Q: A tryptophan sits on a strand of the target, with leucines, valines and charged residues around it. What protein is this, and what binder faces it?

A: The target is small ribosomal subunit protein bS6 from Katanobacteria, possibly just one domain of it, and the binder is a nanobody. Both the structures and the verdicts on binding come from computation, not measurement.

Q: These are the sequences, each numbered sequentially along its chain.

Target: MCYNHSDMTKQYELLVIGDQEVEESQFIDDVSAVLLDHAAEINKKSVWGLRTLAYPIKKKNQGRYILFEFESKSPKQIEEIVKGLRIIEAILRFSVVSVKSK

Starting nanobody: QVQLVESGGGSVQAGGSLRLSCAASGSTSSIRIMGWFRQAPGKEREGVAALIPEFGLTYYANSVKGRFTVSLDNAKNTVYLQMNSLKPEDTALYYCAAALRFSEYSLEESVYDYWGQGTQVTVSA

This is the structural model for those sequences.
């Protein structure tokens, strides 16, 4: 069904775990650059802080959790963002999900 | 839509153990956080424990740390709350809740979108 809204933009959340040994602001900048390179609009960045992982990831027992709230106009942009995030070695794990009911 | 059904409540003596279950059904792939809350008579509902399953991240209220453990069985879409070393002050109606968005404030009631009906836990001295 094709339905034309004034709001074609969709909202997303990216929860990302960064290697604690990478400087926090540099890590945030690197992730932000991937989002911005693919025309995402970053609405909010929430630093949750350093947390112990339930199990080791890449031999790390802790990671720096950051939540990005962003908007994107296209599922293709999301696919490119995911590809770009996979290249960042400092990322231990991430999840990009769409926000429902918005 | 998400439906949540708690079970496993009951009466137990202080020092005992009980395991609560919360079966989730419906649009369960949309759930980001599973939480447990409780409400004692005359008190406000409070967060007890929460789990962000995809990241294995858990949260516990200070009053239950070391005694309660939250876990998930993905195959059954069921969240458990293992409650050990129970105290009379743990007596409450326990609720399961689900949130559709990530939040670091996983023990805050306002984060949650869907709620179960509650299951009673009574701990006698």
């Amino acid at each position: 069904m094709c339905y034309n809204h004034s709001d074609m933009t969709k909202q997303y959340e990216l929860l990302v775990i960064g290697d604690q040994e990478v400087e926090e602001s540099q890590f945030i900048d690197d992730v932000s650059a991937v989002l911005l390179d693919h025309a995402a609009e970053i609405n909010k960045k929430s630093v949750w802080g350093l947390r112990t992982l339930a199990y080791p990831i890449k031999k790390k027992n802790q990671g720096r959790y950051i939540l990005f709230e962003f908007e994107s106009k296209s599922p293709k942009q999301i696919e490119e963002i995911v590809k770009g995030l996979r290249i960042i070695e400092a990322i231990l794990r991430f999840s990009v999900v769409s926000v429902k009911s918005k | 839509q998400v439906q949540l059904v708690e079970s496993g409540g009951g009466s137990v003596q202080a020092g005992g153990s009980l395991r609560l279950s919360c079966a989730a059904s419906g649009s369960t792939s949309s759930i980001r956080i599973m939480g447990w809350f409780r409400q004692a008579p005359g008190k406000e509902r409070e967060g007890v424990a929460a789990l962000i399953p995809e990241f294995g991240l858990t949260y516990y209220a200070n009053s239950v740390k070391g005694r309660f453990t939250v876990s998930l069985d993905n195959a059954k879409n069921t969240v458990y709350l293992q409650m050990n070393s129970l105290k009379p002050e743990d007596t409450a109606l326990y609720y399961c809740a689900a949130a559709l968005r990530f939040s670091e404030y996983s023990l805050e009631e306002s984060v949650y979108d869907y709620w179960g009906q509650g299951t009673q836990v009574t701990v006698s001295a």

Each variant is compared with the baseline, the best design so far. Classify the binder's Gly56Leu swap as affinity-enhancing, affinity-reducing or neutral.

A: Affinity-enhancing, as predicted. In CDR2, glycine only grazes target Ala54, whereas leucine rests against both Ala54 and Tyr55, plausibly burying more nonpolar surface. Binder Arg32 also gains a hydrogen bond to the target's Ser98 backbone, while binder Leu57 leaves target Arg51. Leu56 joins the baseline.

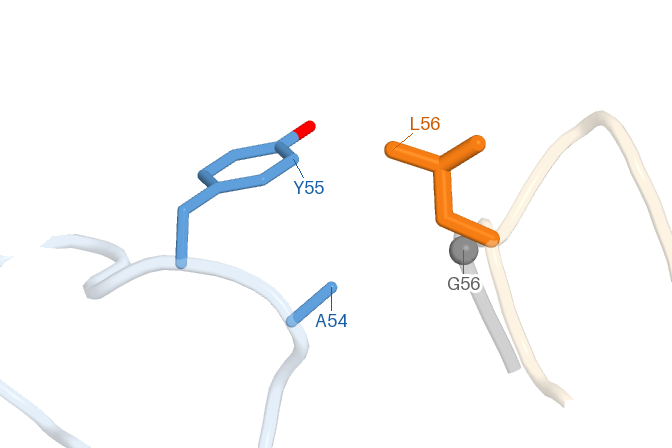
Gly56Leu beside target Ala54 and Tyr55, with the old side chain gray, the new one orange and target residues blue. The close-ups each come from a single predicted structure, whose polar contacts are dashed; the text counts only contacts that most of the models share.

Q: Does Glu104Pro with Tyr105His give better affinity than the baseline has?

A: No, far poorer predicted affinity. In CDR3, Glu104 lies against target Trp48 and forms a salt bridge with Arg51; proline keeps only the tryptophan contact. Neither residue at 105 steadily touches the target, and the binder's Arg32 hydrogen bond disappears. The lost charge may matter, but the swaps are not separated.

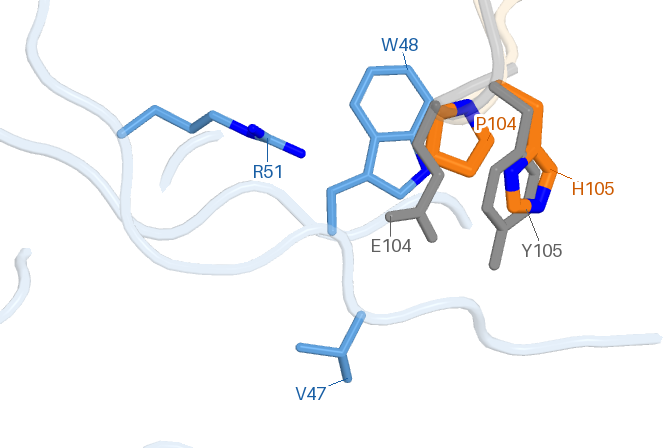
Glu104Pro and Tyr105His, with target Val47, Trp48 and Arg51.

Q: Do Leu57Val and Glu104Tyr make a weaker binder?

A: Yes, a much weaker one in the model. The shorter valine in CDR2 keeps target Tyr65 but no longer reaches Trp48. Tyrosine at 104 still meets Trp48 but cannot form the salt bridge to Arg51. Either loss could contribute.

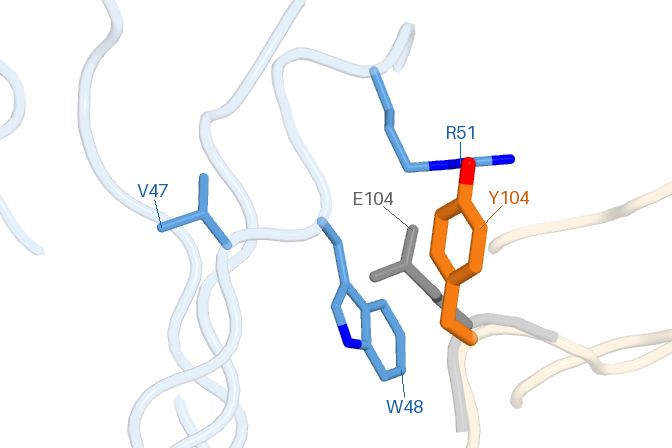
Glu104Tyr near target Val47, Trp48 and Arg51.

Q: Describe the change in predicted affinity from Glu104Leu alone.

A: Predicted affinity falls steeply. Leucine preserves the contact with target Trp48 and gives up the salt bridge, and binder Ser30 slips off target Lys100. This single swap suggests that nonpolar contact is not enough here, and that an acidic side chain suits the neighbourhood of the positive Arg51.

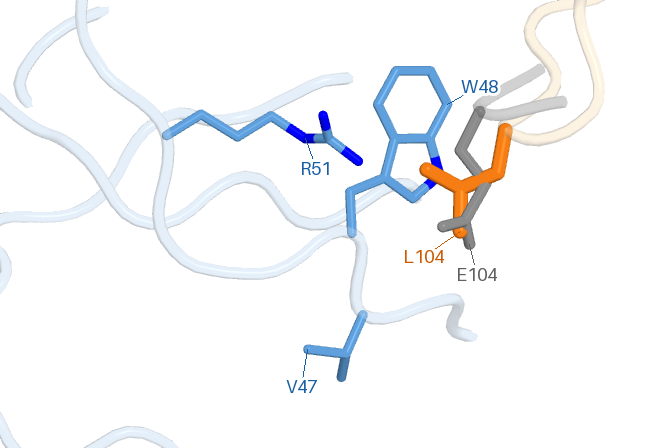
Glu104Leu near target Val47, Trp48 and Arg51.

Q: True or false: Glu54Val changes binding very little.

A: False; predicted binding improves. This CDR2 glutamate makes hydrogen bonds with target Ser95 and the Arg93 backbone, whereas valine simply sits against Ser95. Binder Leu57 and Tyr59 now touch target Arg51, and Thr58 makes a backbone hydrogen bond with it, though Leu56 leaves target Tyr55. Perhaps the glutamate's bonds do not repay the cost of partly burying a charge. Val54 is carried forward.

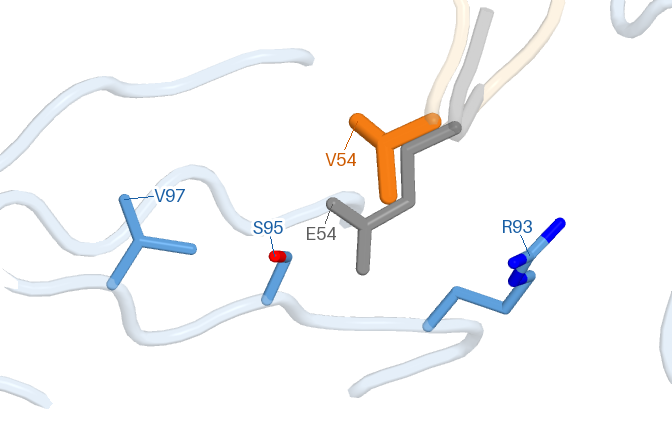
Glu54Val with target Arg93, Ser95 and Val97.

Q: How would you classify Leu100Ile with Phe102Ser?

A: Strongly affinity-reducing, by prediction. In CDR3, Phe102 lies among target Glu13, Leu15, Trp48, Leu67 and Val97, with a backbone hydrogen bond to Glu13. Serine merely brushes Val96, position 100 loses target Lys102, and the whole binder shifts. Vacating that largely hydrophobic patch is the likely cause, though two residues change.

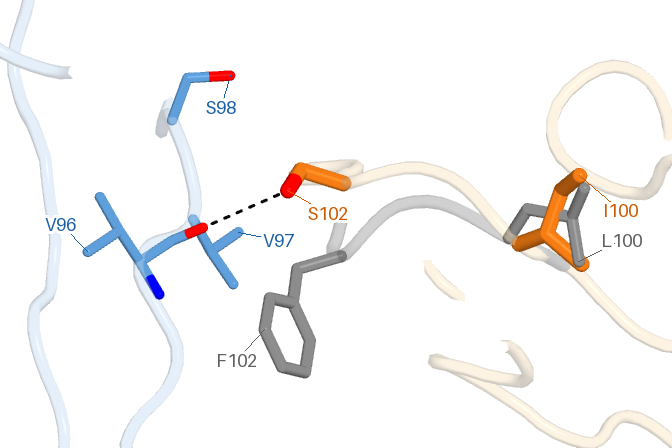
Phe102Ser and Leu100Ile with target Val96, Val97 and Ser98, the old binder laid onto the new pose.

Q: Is affinity better with Leu56Tyr and Phe102His?

A: No, predicted affinity is about equal. Tyrosine at 56 has no stable contact, but leucine now only skims target Ala54 anyway. Histidine keeps a ring against target Trp48 and Leu67, loses Leu15 and Val97, and adds a hydrogen bond to Glu13, which may compensate. The baseline stays.

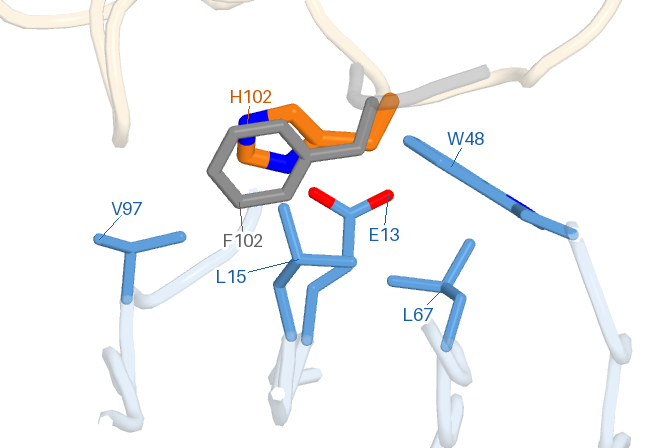
Phe102His among target Glu13, Leu15, Trp48, Leu67 and Val97.

Q: Does Leu56Val weaken the binder?

A: Yes, it is predicted to be weaker. Valine actually makes fuller contact with target Ala54 and Tyr55, and binder Glu104 regains a salt bridge to Arg51 that had lapsed, while Thr58 loses its backbone bond to that arginine. The contacts do not readily explain the decline.

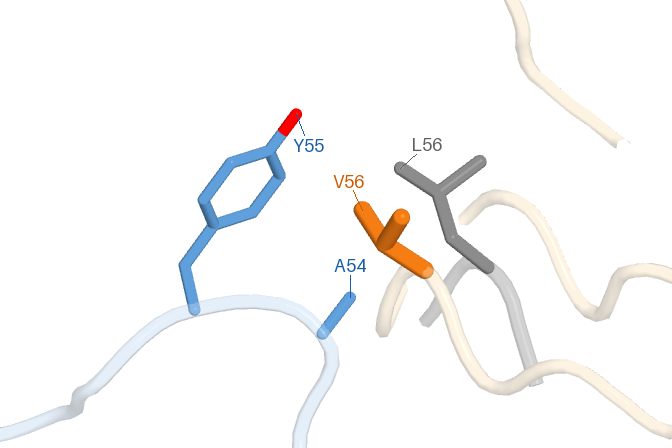
Leu56Val beside target Ala54 and Tyr55.

Q: What happens to predicted affinity with Tyr59Phe and Leu100Ile?

A: It rises. Without its hydroxyl, the ring at 59 in CDR2 has only a faint contact with target Arg51, and isoleucine meets target Lys102 as leucine does. Binder Phe55 loses target Tyr65, and the Thr58 bond goes too. Nothing in these contacts accounts for the gain, and neither swap can claim it alone. Both enter the baseline.

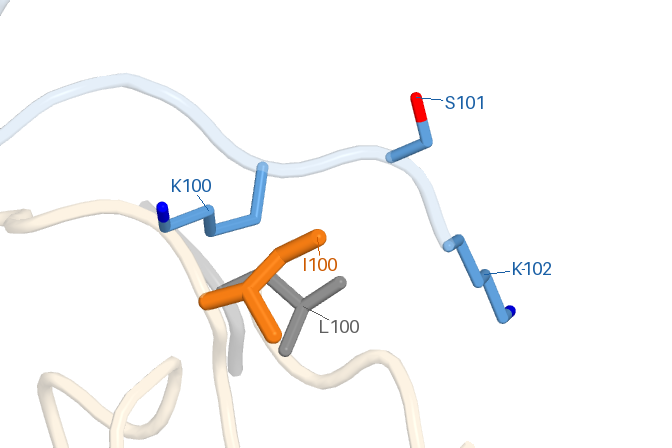
Leu100Ile with target Lys100, Ser101 and Lys102.

Q: True or false: Ser30Glu with Phe102Arg leaves binding much as it is.

A: False; predicted binding deteriorates badly, and the model cannot place the binder reliably. In the baseline, Ser30 in CDR1 touches target Lys100 and Phe102 fills the patch by Leu15, Trp48 and Leu67. A charged arginine probably suits those nonpolar neighbours poorly, but the glutamate may share the blame.

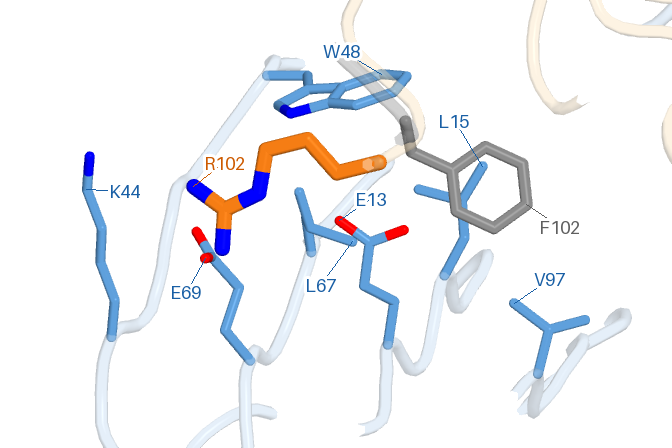
Phe102Arg laid onto the earlier design's pose, with target residues including Glu13, Leu15, Trp48 and Leu67.

Q: Is Asp113Ala affinity-enhancing, affinity-reducing or neutral?

A: Neutral, in the prediction. Both versions of this CDR3 residue lean on target Lys102 and make a backbone hydrogen bond with it, so the carboxylate appears dispensable. The baseline retains Asp113.

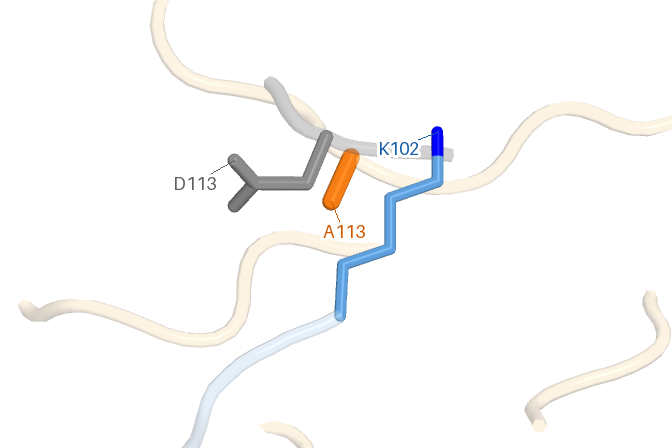
Asp113Ala beside target Lys102.

Q: Does Glu104Asp give better affinity?

A: No, about the same computed affinity. The shorter aspartate still touches target Trp48 but loses the salt bridge to Arg51, while binder Phe55 recovers target Tyr65. Given the result with leucine, a negative charge nearby seems to count for more than the direct bridge. Glu104 remains.

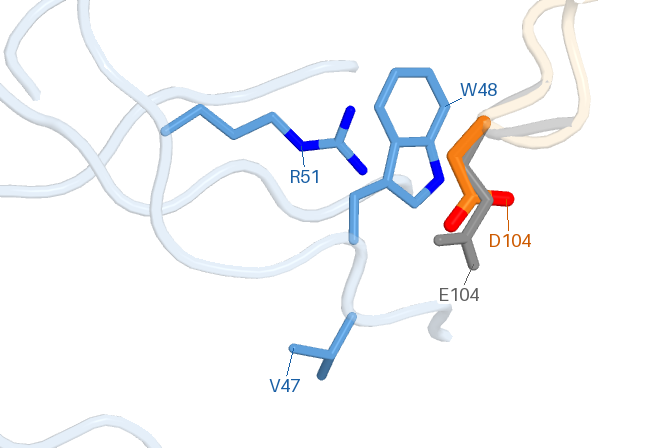
Glu104Asp near target Val47, Trp48 and Arg51.

Q: Would Ile100Phe make this a weaker binder?

A: Not weaker, just equivalent as modelled. The ring reaches target Ser101 as well as Lys102, and binder Asp113 trades its backbone bond with that lysine for a salt bridge. The end of the target chain may be too flexible to reward extra bulk. Ile100 stays.

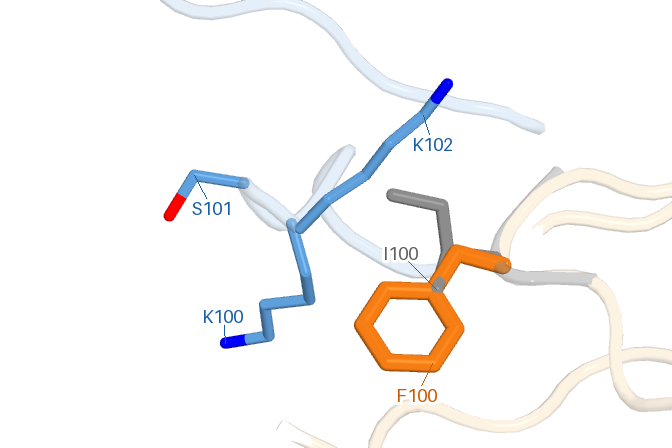
Ile100Phe with target Lys100, Ser101 and Lys102.

Q: Describe the effect of Arg101Tyr.

A: Predicted affinity falls. In CDR3, Arg101 forms salt bridges with target Glu13 and Glu69. Tyrosine still lies against Glu13 and Val99, and reaches Lys102, but has no charge to offer the glutamates. Binder Asp113 and Tyr114 also lose their hold on target Lys102. This acidic spot seems to prefer a cation.

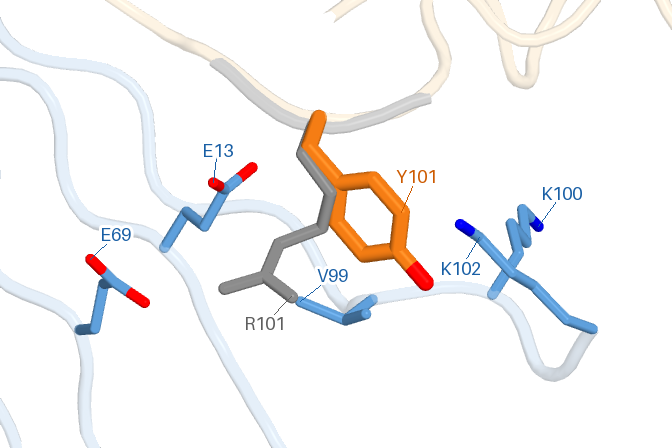
Arg101Tyr with target Glu13, Glu69, Val99, Lys100 and Lys102.

Q: True or false: Phe59Tyr with Glu104Pro makes little difference.

A: False; computed binding worsens. Restoring tyrosine firms up the contact with target Arg51, while proline keeps Trp48 and forfeits the salt bridge. This fits a preference for an acid at 104, although reversing the swap at 59 may also contribute.

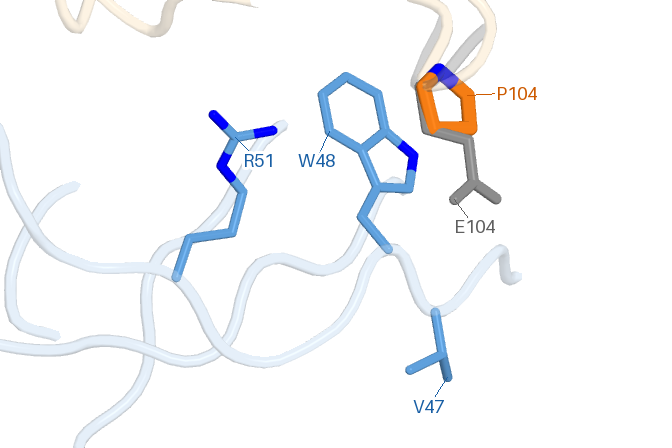
Glu104Pro near target Val47, Trp48 and Arg51.

Q: Classify Ile52Thr with Arg101Asn.

A: It is predicted to be severely affinity-reducing, with no trustworthy binding arrangement. In the baseline, Ile52 in CDR2 presses on target Trp48 and Arg101 pairs with the two glutamates. Threonine is smaller and more polar, and asparagine is short and neutral, so both interactions may suffer; their shares are unknown.

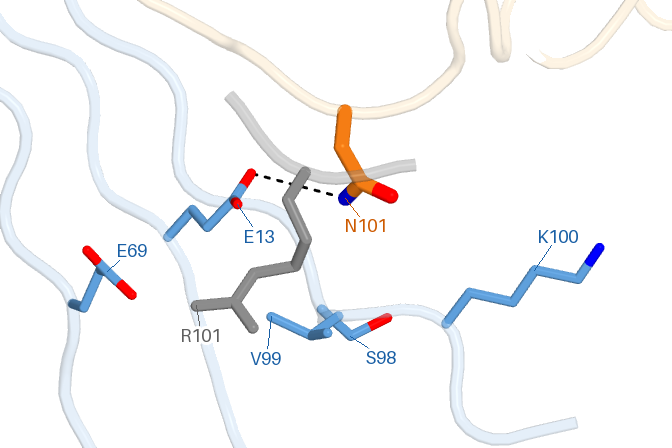
Arg101Asn with target Glu13, Glu69, Ser98, Val99 and Lys100.

Q: Do Arg32Leu and Ser106Leu improve on the baseline's affinity?

A: No, expected affinity is poorer. In CDR1, leucine keeps arginine's contact with target Val97 but cannot donate its hydrogen bond to the Ser98 backbone. Binder Ser30 also leaves target Lys100, though Ile100 picks it up. Position 106 in CDR3 has no lasting target contact either way, so the missing bond is a plausible but unproven cause.

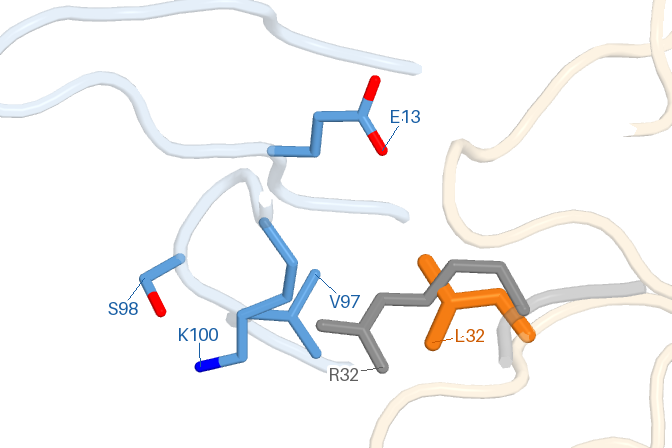
Arg32Leu with target Glu13, Val97, Ser98 and Lys100.

Q: Which design is best overall?

A: The baseline carrying Glu54Val, Gly56Leu, Tyr59Phe and Leu100Ile. It is predicted to bind far better than the starting nanobody, with a confidently modelled interface.

Final nanobody: QVQLVESGGGSVQAGGSLRLSCAASGSTSSIRIMGWFRQAPGKEREGVAALIPVFLLTFYANSVKGRFTVSLDNAKNTVYLQMNSLKPEDTALYYCAAAIRFSEYSLEESVYDYWGQGTQVTVSA

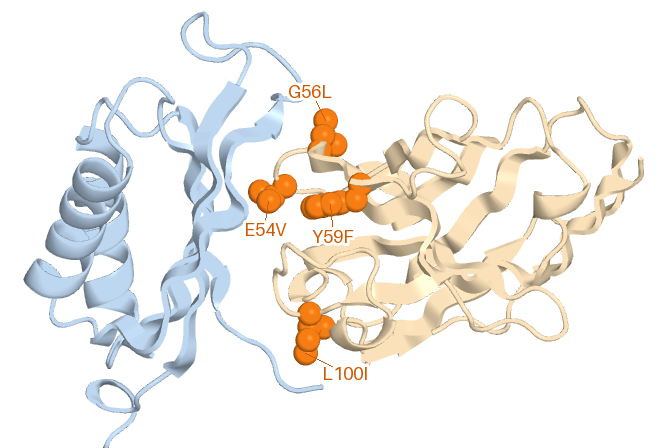
The final complex, with the target pale blue, the binder pale orange and side chains that differ from the start as orange spheres.

Q: What does this target want from a binder?

A: The predictions favor hydrophobic cover for its strands, flanked by complementary charges. Binder Ile52, Leu57 and Phe102 gather around target Trp48, while Phe55, never varied, covers target Leu15, Ile17 and Arg93 through Ser95. Position 102 appears to need a ring, with histidine tolerated in one paired variant.

Around that core, they favor arginine at binder 101 for target Glu13 and Glu69, an acid at 104 near target Arg51, and probably arginine at 32 for the target's Ser98 backbone. Valine does better than glutamate at binder 54, and leucine better than glycine or valine at 56. Phe59 and Ile100 are supported only as a pair, and positions 100 and 113 allow some latitude.

The predictions argue against neutralizing binder 101 or 104 and, less certainly because those swaps come in pairs, against serine or arginine at 102 and smaller side chains at 52 or 57.